Antibody design against Burkholderia UDP-glucose 4-epimerase

The target is UDP-glucose 4-epimerase from Burkholderia: MTLQGNIHERDWSVEVETRPCESGEFRCRVSVEHGTGAGRFHHTFEHSHAYPTEHEAMIEGLRAGMTWIELKMSQAFNV

The starting antibody Fv, numbered sequentially along each chain, is: VH: QVQLQQSGAELMKPGASVKISCKATGYTSLLQIFEWVKQRPGHGLEWIGEIFPHANLIHYNEKFKGKATFTADKSSNTAYMQLSSLTSEDSAVYYCARTDIESGKDLKYWGQGTSVTVSS VL: DIKMTQSPSSMYASLGERVTITCKASQDVHNRLNWFQQKPGKSPKTLIYRASNLQDGVPSRFSGSGSGQDYSLTISSLEYEDMGIYYCLQNLYLPPTFGSGTKLEIK

This is the structural model for those sequences.
């Protein structure tokens, strides 16, 4: 069983899917999208930590995805 | 700073429904969870559930499924809890609280509480 | 559900005393343990989050400790304003569950 959390905005999205590990803990896969047209950015990664519950893994996945979006926007629009 | 303002006290008849609001001001972060807590005299505190509006996630304590229904209005940063088929067991003070996911500060902000009294 | 056993259920203490309140979870909650204070007629106020982190605006005489299943809240020197009911909460496992509370009264 997996738990999904998704945040979608006009120019970016974060999608998280949890998965169980053999340890009985949970990890998550984070997919981020940012931008439109030719400047579109897409990145998928596994979160570096496993968590005791699926709920915590999903929450931390959303946090990690937002960090990537904020970083990407900062790089794209730095002065 | 987040501030949580709840709707006012309610005097209700058995069998009715009531809708409690919790308006958050101060932050515009998308990583915020509204939590709902029940407090009856002599019964301590009970977690009713949570809603994460921007992730479209809702979790109910099994004890309150069918009793409580959560909604939210993202544009006004307001969460709602509806209690249905009211009985005297539902007479309580109901709190909303907010968890700040970004800082990891669990249930940092609390509303002032909404008293619901169900007359017999 | 995770059972939270809080001790004592009530206590009297003198101004300036060190006060310790304990909370035992029925299983390991991995430091996802919070402490709240509730004064009569008021909302709960978060004192400690994630076992040992002092919440913003909380006096430094409050501290949290513990791990695994066993957690404590300590008030190093009791003040009049500390009177009230104290609750623990685990929020790792759904549903989050509160302890039954500790009523702290001052002699």
């Amino acid at each position: 069983m997996t738990l999904q959390g998704n945040i979608h905005e006009r120019d970016w999205s974060v999608e998280v899917e949890t998965r169980p590990c053999e340890s009985g803990e949970f990890r998550c896969r984070v997919s981020v999208e940012h931008g439109t047209g030719a400047g579109r950015f897409h990145h998928t990664f596994e979160h570096s930590h496993a968590y005791p519950t699926e709920h915590e893994a999903m929450i931390e996945g959303l946090r990690a995805g937002m960090t990537w979006i904020e970083l990407k926007m900062s790089q794209a629009f730095n002065v | 700073q987040v501030q949580l303002q709840q709707s006012g006290a309610e005097l209700m008849k058995p069998g009715a429904s009531v809708k409690i609001s919790c308006k958050a001001t101060g932050y515009t972060s998308l990583l915020q969870i509204f939590e709902w807590v029940k407090q009856r005299p002599g019964h301590g505190l009970e977690w009713i559930g949570e809603i994460f509006p921007h992730a479209n996630l809702i979790h109910y304590n099994e004890k309150f499924k069918g009793k409580a229904t959560f909604t939210a209005d993202k544009s006004s940063n307001t969460a709602y809890m509806q209690l249905s088929s009211l009985t005297s067991e539902d007479s309580a003070v109901y709190y909303c609280a907010r968890t700040d996911i970004e800082s990891g500060k669990d249930l940092k902000y609390w509303g002032q509480g909404t008293s619901v009294t169900v007359s017999s | 559900d995770i059972k939270m056993t809080q001790s004592p259920s009530s206590m009297y203490a003198s101004l300036g005393e060190r006060v310790t309140i304990t909370c035992k979870a029925s299983q390991d909650v991995h430091n996802r343990l919070n402490w709240f204070q509730q004064k009569p007629g008021k909302s709960p106020k978060t004192l400690i989050y994630r076992a040992s982190n002092l919440q913003d605006g909380v006096p430094s005489r409050f501290s949290g400790s513990g791990s695994g299943q066993d957690y404590s809240l300590t008030i190093s020197s009791l003040e009049y304003e500390d009177m009230g009911i104290y609750y623990c909460l685990q929020n790792l496992y759904l549903p989050p569950t509160f302890g039954s509370g500790t009523k702290l009264e001052i002699k």

All structures and binding outcomes here are computed predictions, not measurements.

The first step, heavy-chain Leu30Pro and Phe52Met, is expected to help. In CDR-H1, Leu30 lies against the target's Glu9 and Trp12, whereas proline sits against Trp12 and Met66, a more uniformly nonpolar pair. In CDR-H2, methionine keeps the phenylalanine's contact with target Leu62 but gives up Ile59. Heavy-chain Leu31 also reaches Leu62, and heavy-chain Glu102 is no longer close to the like-charged target Glu70. Any of these shifts could contribute, and both edits pass into the parent, the best design so far.

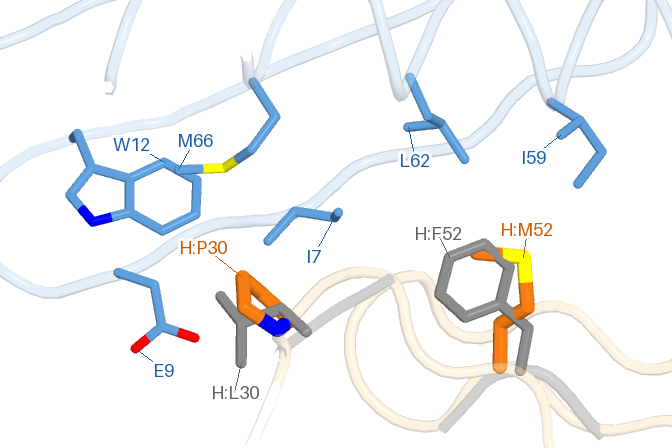
Heavy-chain Leu30Pro and Phe52Met near target Trp12, Ile59, Leu62 and Met66, with old side chains gray, new ones orange and target residues blue. These views use one predicted model apiece and draw its polar contacts as dashes; some don't hold up in repeat predictions, and the text doesn't count them.

Heavy-chain Thr28Asn, Ser103Gly and Gly104Asp, with light-chain Asn91Asp, are predicted to help too. None of the old residues holds a steady contact. Now CDR-H3 gathers around target Arg63: the Gly103 and Lys105 backbones hydrogen-bond to it, Asp106 forms a salt bridge, and Asp104 brushes it. Glycine's flexibility may permit this arrangement. Heavy-chain Met52 moves from target Leu62 to Ile59, while Asn28 and Asp91 make no lasting contact. All four edits are kept.

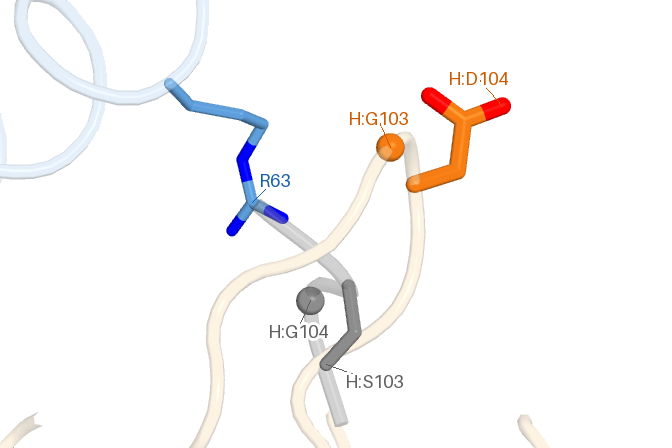
Heavy-chain Ser103Gly and Gly104Asp beside target Arg63, with the old binder laid onto the new pose.

Next come heavy-chain Gln32Glu and Leu57Gln, which are expected to hurt badly, leaving no reliable pose. In the parent, Gln32 has no steady target contact and Leu57 rests on target Met58. A polar amide may suit that greasy neighbor poorly, though the new charge at 32 could also disturb CDR-H1. The parent stands.

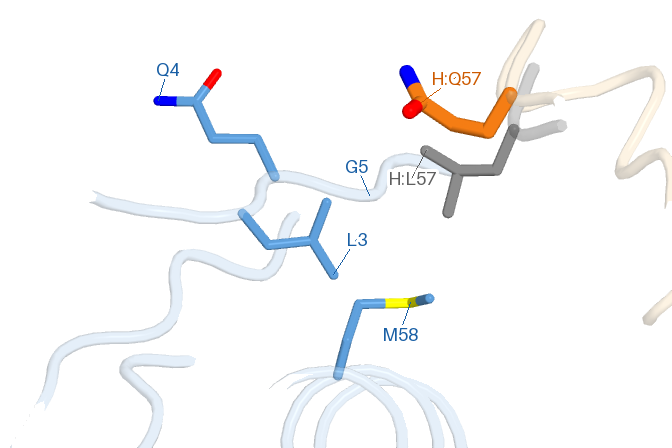
Heavy-chain Leu57Gln laid onto the parent's pose, near target Leu3, Gly5 and Met58.

Combining heavy-chain Pro30Leu and Ala55Tyr with light-chain Arg50Thr and Leu94Met is predicted to hurt severely, and the complex becomes uncertain. The starting design accommodates Leu30, and threonine removes Arg50's like charge near target Arg63, so suspicion falls more on the others. Ala55 only grazes target Asn6, Ile7 and Leu62, where tyrosine may not fit, and methionine could alter Leu94's fit against target His55. The set is dropped.

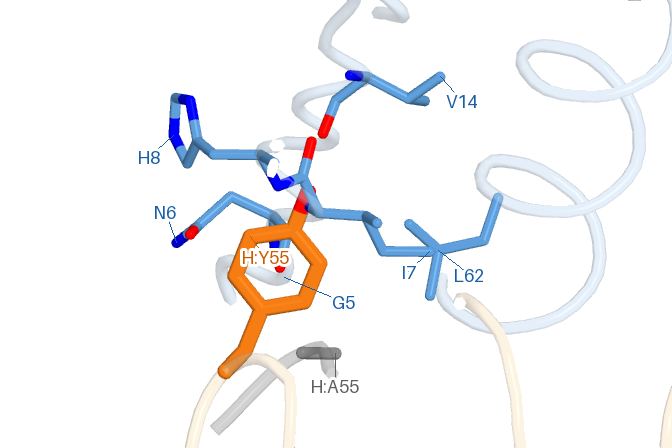
Heavy-chain Ala55Tyr laid onto the parent's pose, near target Asn6, Ile7 and Leu62.

A large loss is expected from heavy-chain Leu31Tyr, Leu57Ile and Gly103Phe with light-chain Leu94Asp. No dependable pose emerges, and every edit alters a contact in the parent: Leu31 with target Ile7 and Leu62, Leu57 with Met58, Gly103 with Arg63, and Leu94 with His55. Extra bulk, different branching, a less flexible loop or a newly buried charge could each be responsible. None is retained.

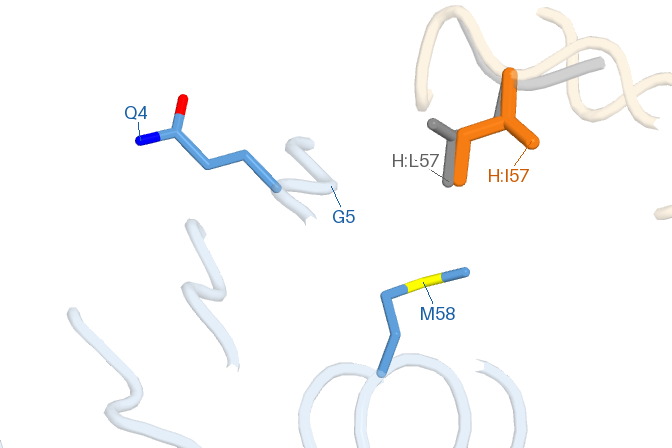
Heavy-chain Leu57Ile laid onto the parent's pose, near target Gln4, Gly5 and Met58.

Heavy-chain Met52Leu, His54Asn and Glu102Met with light-chain His30Arg are expected to make little difference. Leu52 only skims target Ile59, where methionine packs, while Asn54 settles against Ile7, which histidine merely brushes. Position 102 stays at the fringe of target Arg63. Arg30 keeps the contact with target Pro52 and adds a salt bridge to Glu25. Heavy-chain Leu57 gains target Gly5, but light-chain Leu92 loses its packing on Thr53. Gains and losses may cancel, and the parent stays.

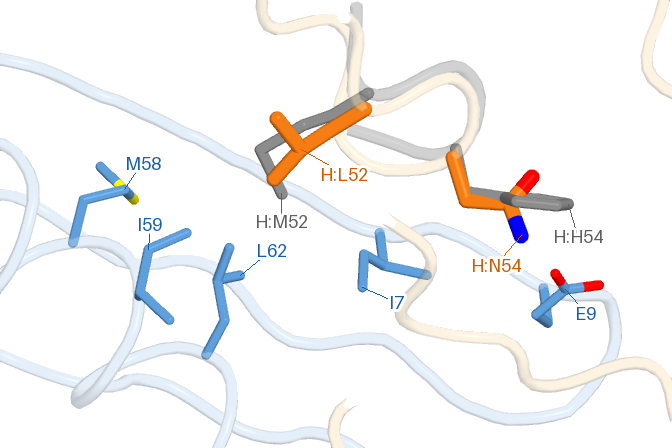
Heavy-chain His54Asn and Met52Leu near target Ile7, Ile59 and Leu62.

Heavy-chain Ala55Ile paired with light-chain Pro95Asn is predicted to hurt greatly, with no trustworthy placement on the target. As with tyrosine, a larger residue at 55 may crowd target Asn6, Ile7 and Leu62. Pro95 has no steady target contact, but may shape CDR-L3 for the neighboring residues that do. Both edits are discarded.

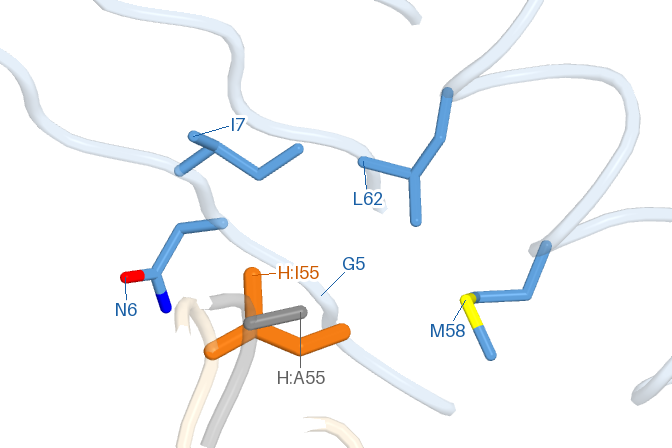
Heavy-chain Ala55Ile laid onto the parent's pose, near target Asn6, Ile7 and Leu62.

The step to heavy-chain Gly103Asp and Lys105Trp is expected to hurt sharply and yields no credible pose. Both parent residues hold target Arg63 through their backbones. Aspartate might seem a natural partner for arginine, but replacing the glycine and adding a bulky indole may distort the loop that presents those bonds. The parent is unchanged.

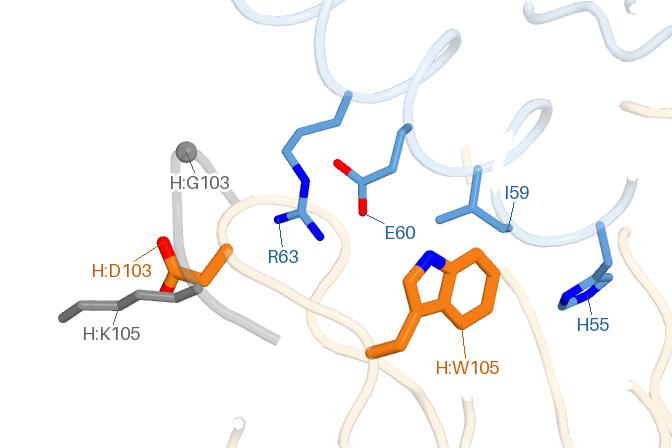
Heavy-chain Gly103Asp and Lys105Trp laid onto the parent's pose, near target Ile59, Glu60 and Arg63.

Heavy-chain Glu102Thr and Lys108Arg, both in CDR-H3, are expected to help. Threonine, like the glutamate, only grazes target Arg63, and neither residue at 108 makes a steady contact. Farther away, heavy-chain Leu57 gains target Leu3. The contacts at the edited positions do not explain the improvement. This variant becomes the parent.

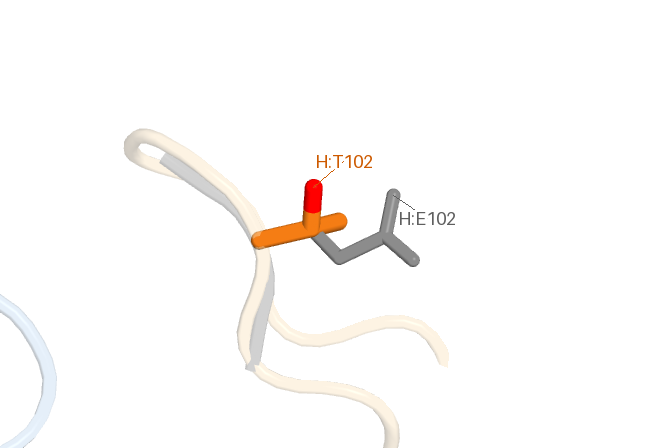
Heavy-chain Glu102Thr, with no target residue close enough to be drawn.

With heavy-chain Leu57Tyr and light-chain His30Ile, the change is predicted to hurt considerably, and the pose shifts. Leu57 lies on target Leu3, Gly5 and Met58, whereas tyrosine hydrogen-bonds to His43 and Trp68 and packs against Phe45 and Trp68. Ile30 loses the histidine's contact with target Pro52. Packing is also lost between heavy-chain His54 and target Ile7, heavy-chain Ile101 and Ile59, and light-chain Arg32 and Glu56. The new bonds apparently cannot repay these losses, so the parent remains.

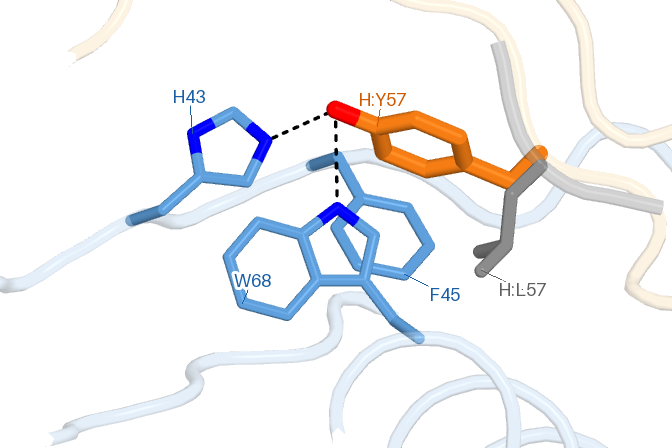
Heavy-chain Leu57Tyr near target His43, Phe45 and Trp68, with the old binder laid onto the new pose.

Heavy-chain Leu57Phe with light-chain Arg50Lys is expected to be about neutral. Phenylalanine keeps target Leu3 and Met58 and trades Gly5 for His55, while heavy-chain His54 loses its packing on Ile7. Lysine leaves a positive charge near target Arg63. An aromatic ring can therefore fit at 57, suggesting that the previous loss involves the tyrosine hydroxyl or the accompanying His30Ile. Neither edit is adopted.

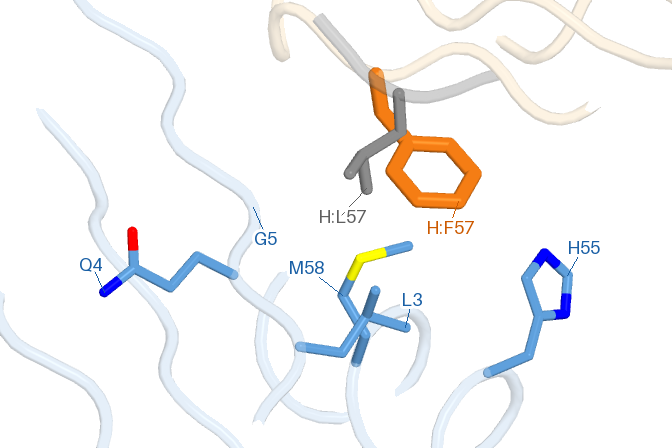
Heavy-chain Leu57Phe near target Leu3, His55 and Met58.

Heavy-chain Asp106Ser, together with light-chain His30Phe, Leu92Phe and Leu94Asn, is predicted to hurt heavily, and the pose is no longer convincing. Serine cannot supply Asp106's salt bridge to target Arg63. In the parent, His30 meets target Pro52, Leu94 meets His55, and Leu92 nestles against Pro52, Thr53 and Glu56 with a backbone hydrogen bond to Thr53. With both chains' footholds altered, no single cause can be assigned. The set is rejected.

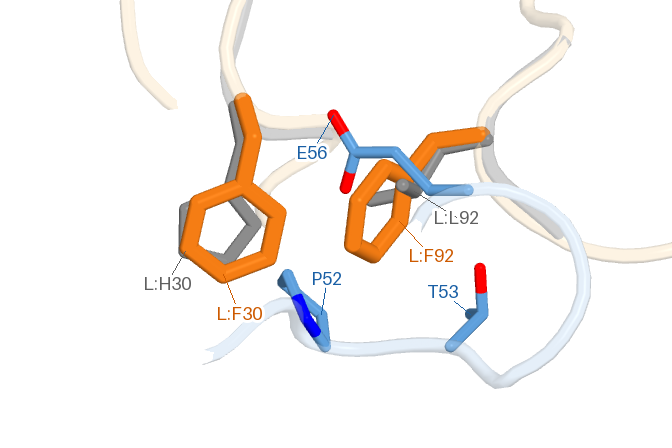
Light-chain Leu92Phe and His30Phe laid onto the parent's pose, near target Pro52, Thr53 and Glu56.

Heavy-chain Pro30Ser and light-chain Arg32His are expected to hurt. Serine keeps target Trp12 but loses Met66. Arg32 forms salt bridges with target Glu56 and Glu60, while the shorter, mostly neutral histidine only packs against and hydrogen-bonds to Glu56. Heavy-chain Ile101 also loses target Ile59. These losses seem to outweigh removing Arg32's like charge near target Arg63, and the parent is retained.

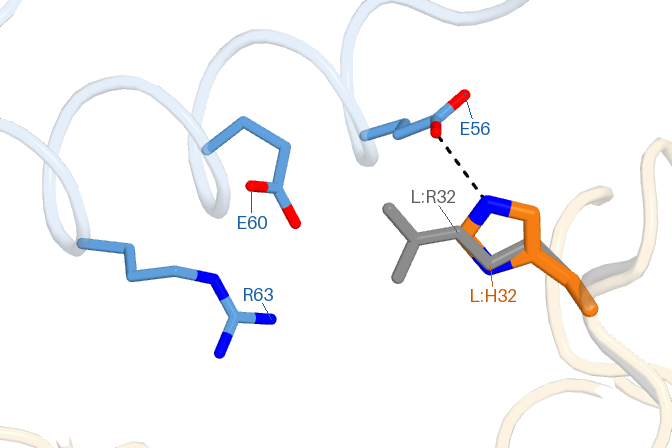
Light-chain Arg32His near target Glu56, Glu60 and Arg63.

Essentially no change is expected from heavy-chain His54Asn and Thr102Gln. His54 packs against target Ile7, while asparagine here only skims Asn6 through Glu9, and heavy-chain Leu31 picks up Ile7. Gln102 loses the threonine's faint contact with target Arg63. Both positions appear tolerant, and the parent stays.

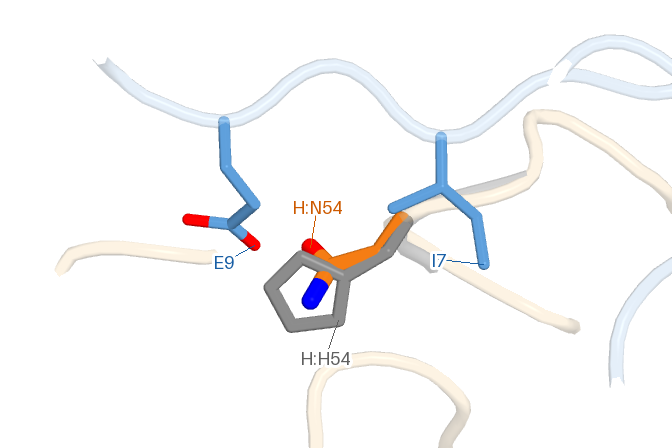
Heavy-chain His54Asn near target Ile7 and Glu9.

Heavy-chain Glu50Tyr with light-chain Arg50Tyr, Leu92Met and Tyr93Val is predicted to hurt substantially. Heavy-chain Tyr50 still packs against target His55 but lacks the glutamate's hydrogen bond. Met92 keeps target Pro52 and the backbone bond to Thr53 but no longer packs against Thr53 or Glu56. Val93 only brushes Thr53, where tyrosine packs, and light-chain Arg32 loses its packing on Glu56. Removing light-chain Arg50's like charge near target Arg63, and gaining hydrogen bonds from heavy-chain Ala55 and Asn56 to target Asn6, apparently do not compensate. These edits are dropped.

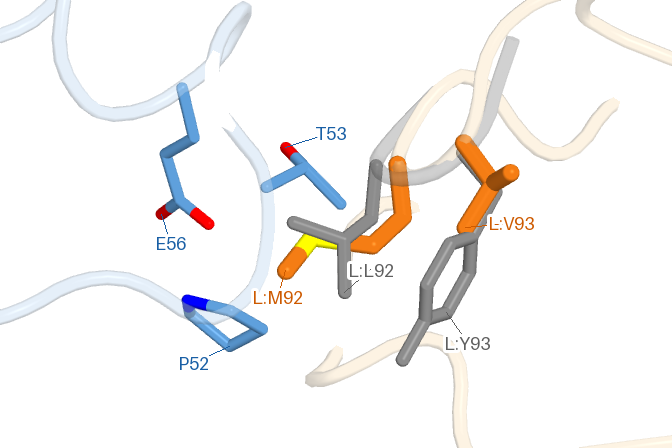
Light-chain Leu92Met and Tyr93Val near target Pro52, Thr53 and Glu56.

The best design comes from the ninth step and carries heavy-chain Thr28Asn, Leu30Pro, Phe52Met, Glu102Thr, Ser103Gly, Gly104Asp and Lys108Arg, plus light-chain Asn91Asp. It is predicted to be far better than the start, with a confidently modelled interface.

Its sequence is: VH: QVQLQQSGAELMKPGASVKISCKATGYNSPLQIFEWVKQRPGHGLEWIGEIMPHANLIHYNEKFKGKATFTADKSSNTAYMQLSSLTSEDSAVYYCARTDITGDKDLRYWGQGTSVTVSS VL: DIKMTQSPSSMYASLGERVTITCKASQDVHNRLNWFQQKPGKSPKTLIYRASNLQDGVPSRFSGSGSGQDYSLTISSLEYEDMGIYYCLQDLYLPPTFGSGTKLEIK

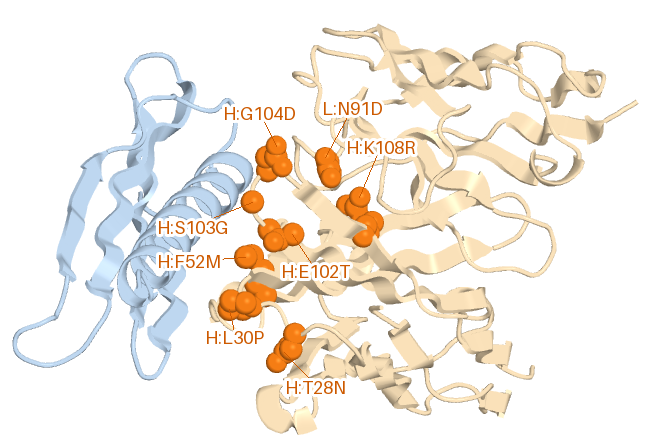
The whole final complex, with the target pale blue, the binder pale orange and side chains that differ from the start as orange spheres.

Because every step combines edits, the preferences at individual positions are inferences. The predictions favor a binder that covers the target helix from His55 to Met66 and the neighboring strands with nonpolar side chains: heavy-chain Pro30 on Trp12 and Met66, Leu31 on Leu62 and Met66, Met52 and Ile101 on Ile59, and leucine or phenylalanine at 57 on Leu3 and Met58. Light-chain Leu92, Tyr93 and Leu94 extend that cover across target Pro52, Thr53 and His55.

They also favor matched polar partners: the backbones of heavy-chain Gly103 and Lys105 and the acidic Asp106 for target Arg63, heavy-chain Glu50 for His55, and the long, positive light-chain Arg32 for Glu56 and Glu60. Heavy-chain 54 and 102 allow some variation. The changes to avoid, on these predictions, are enlarging heavy-chain Ala55, replacing heavy-chain Gly103, putting polar groups at heavy-chain 57 or light-chain 94, and giving up the salt bridges to target Glu56, Glu60 and Arg63.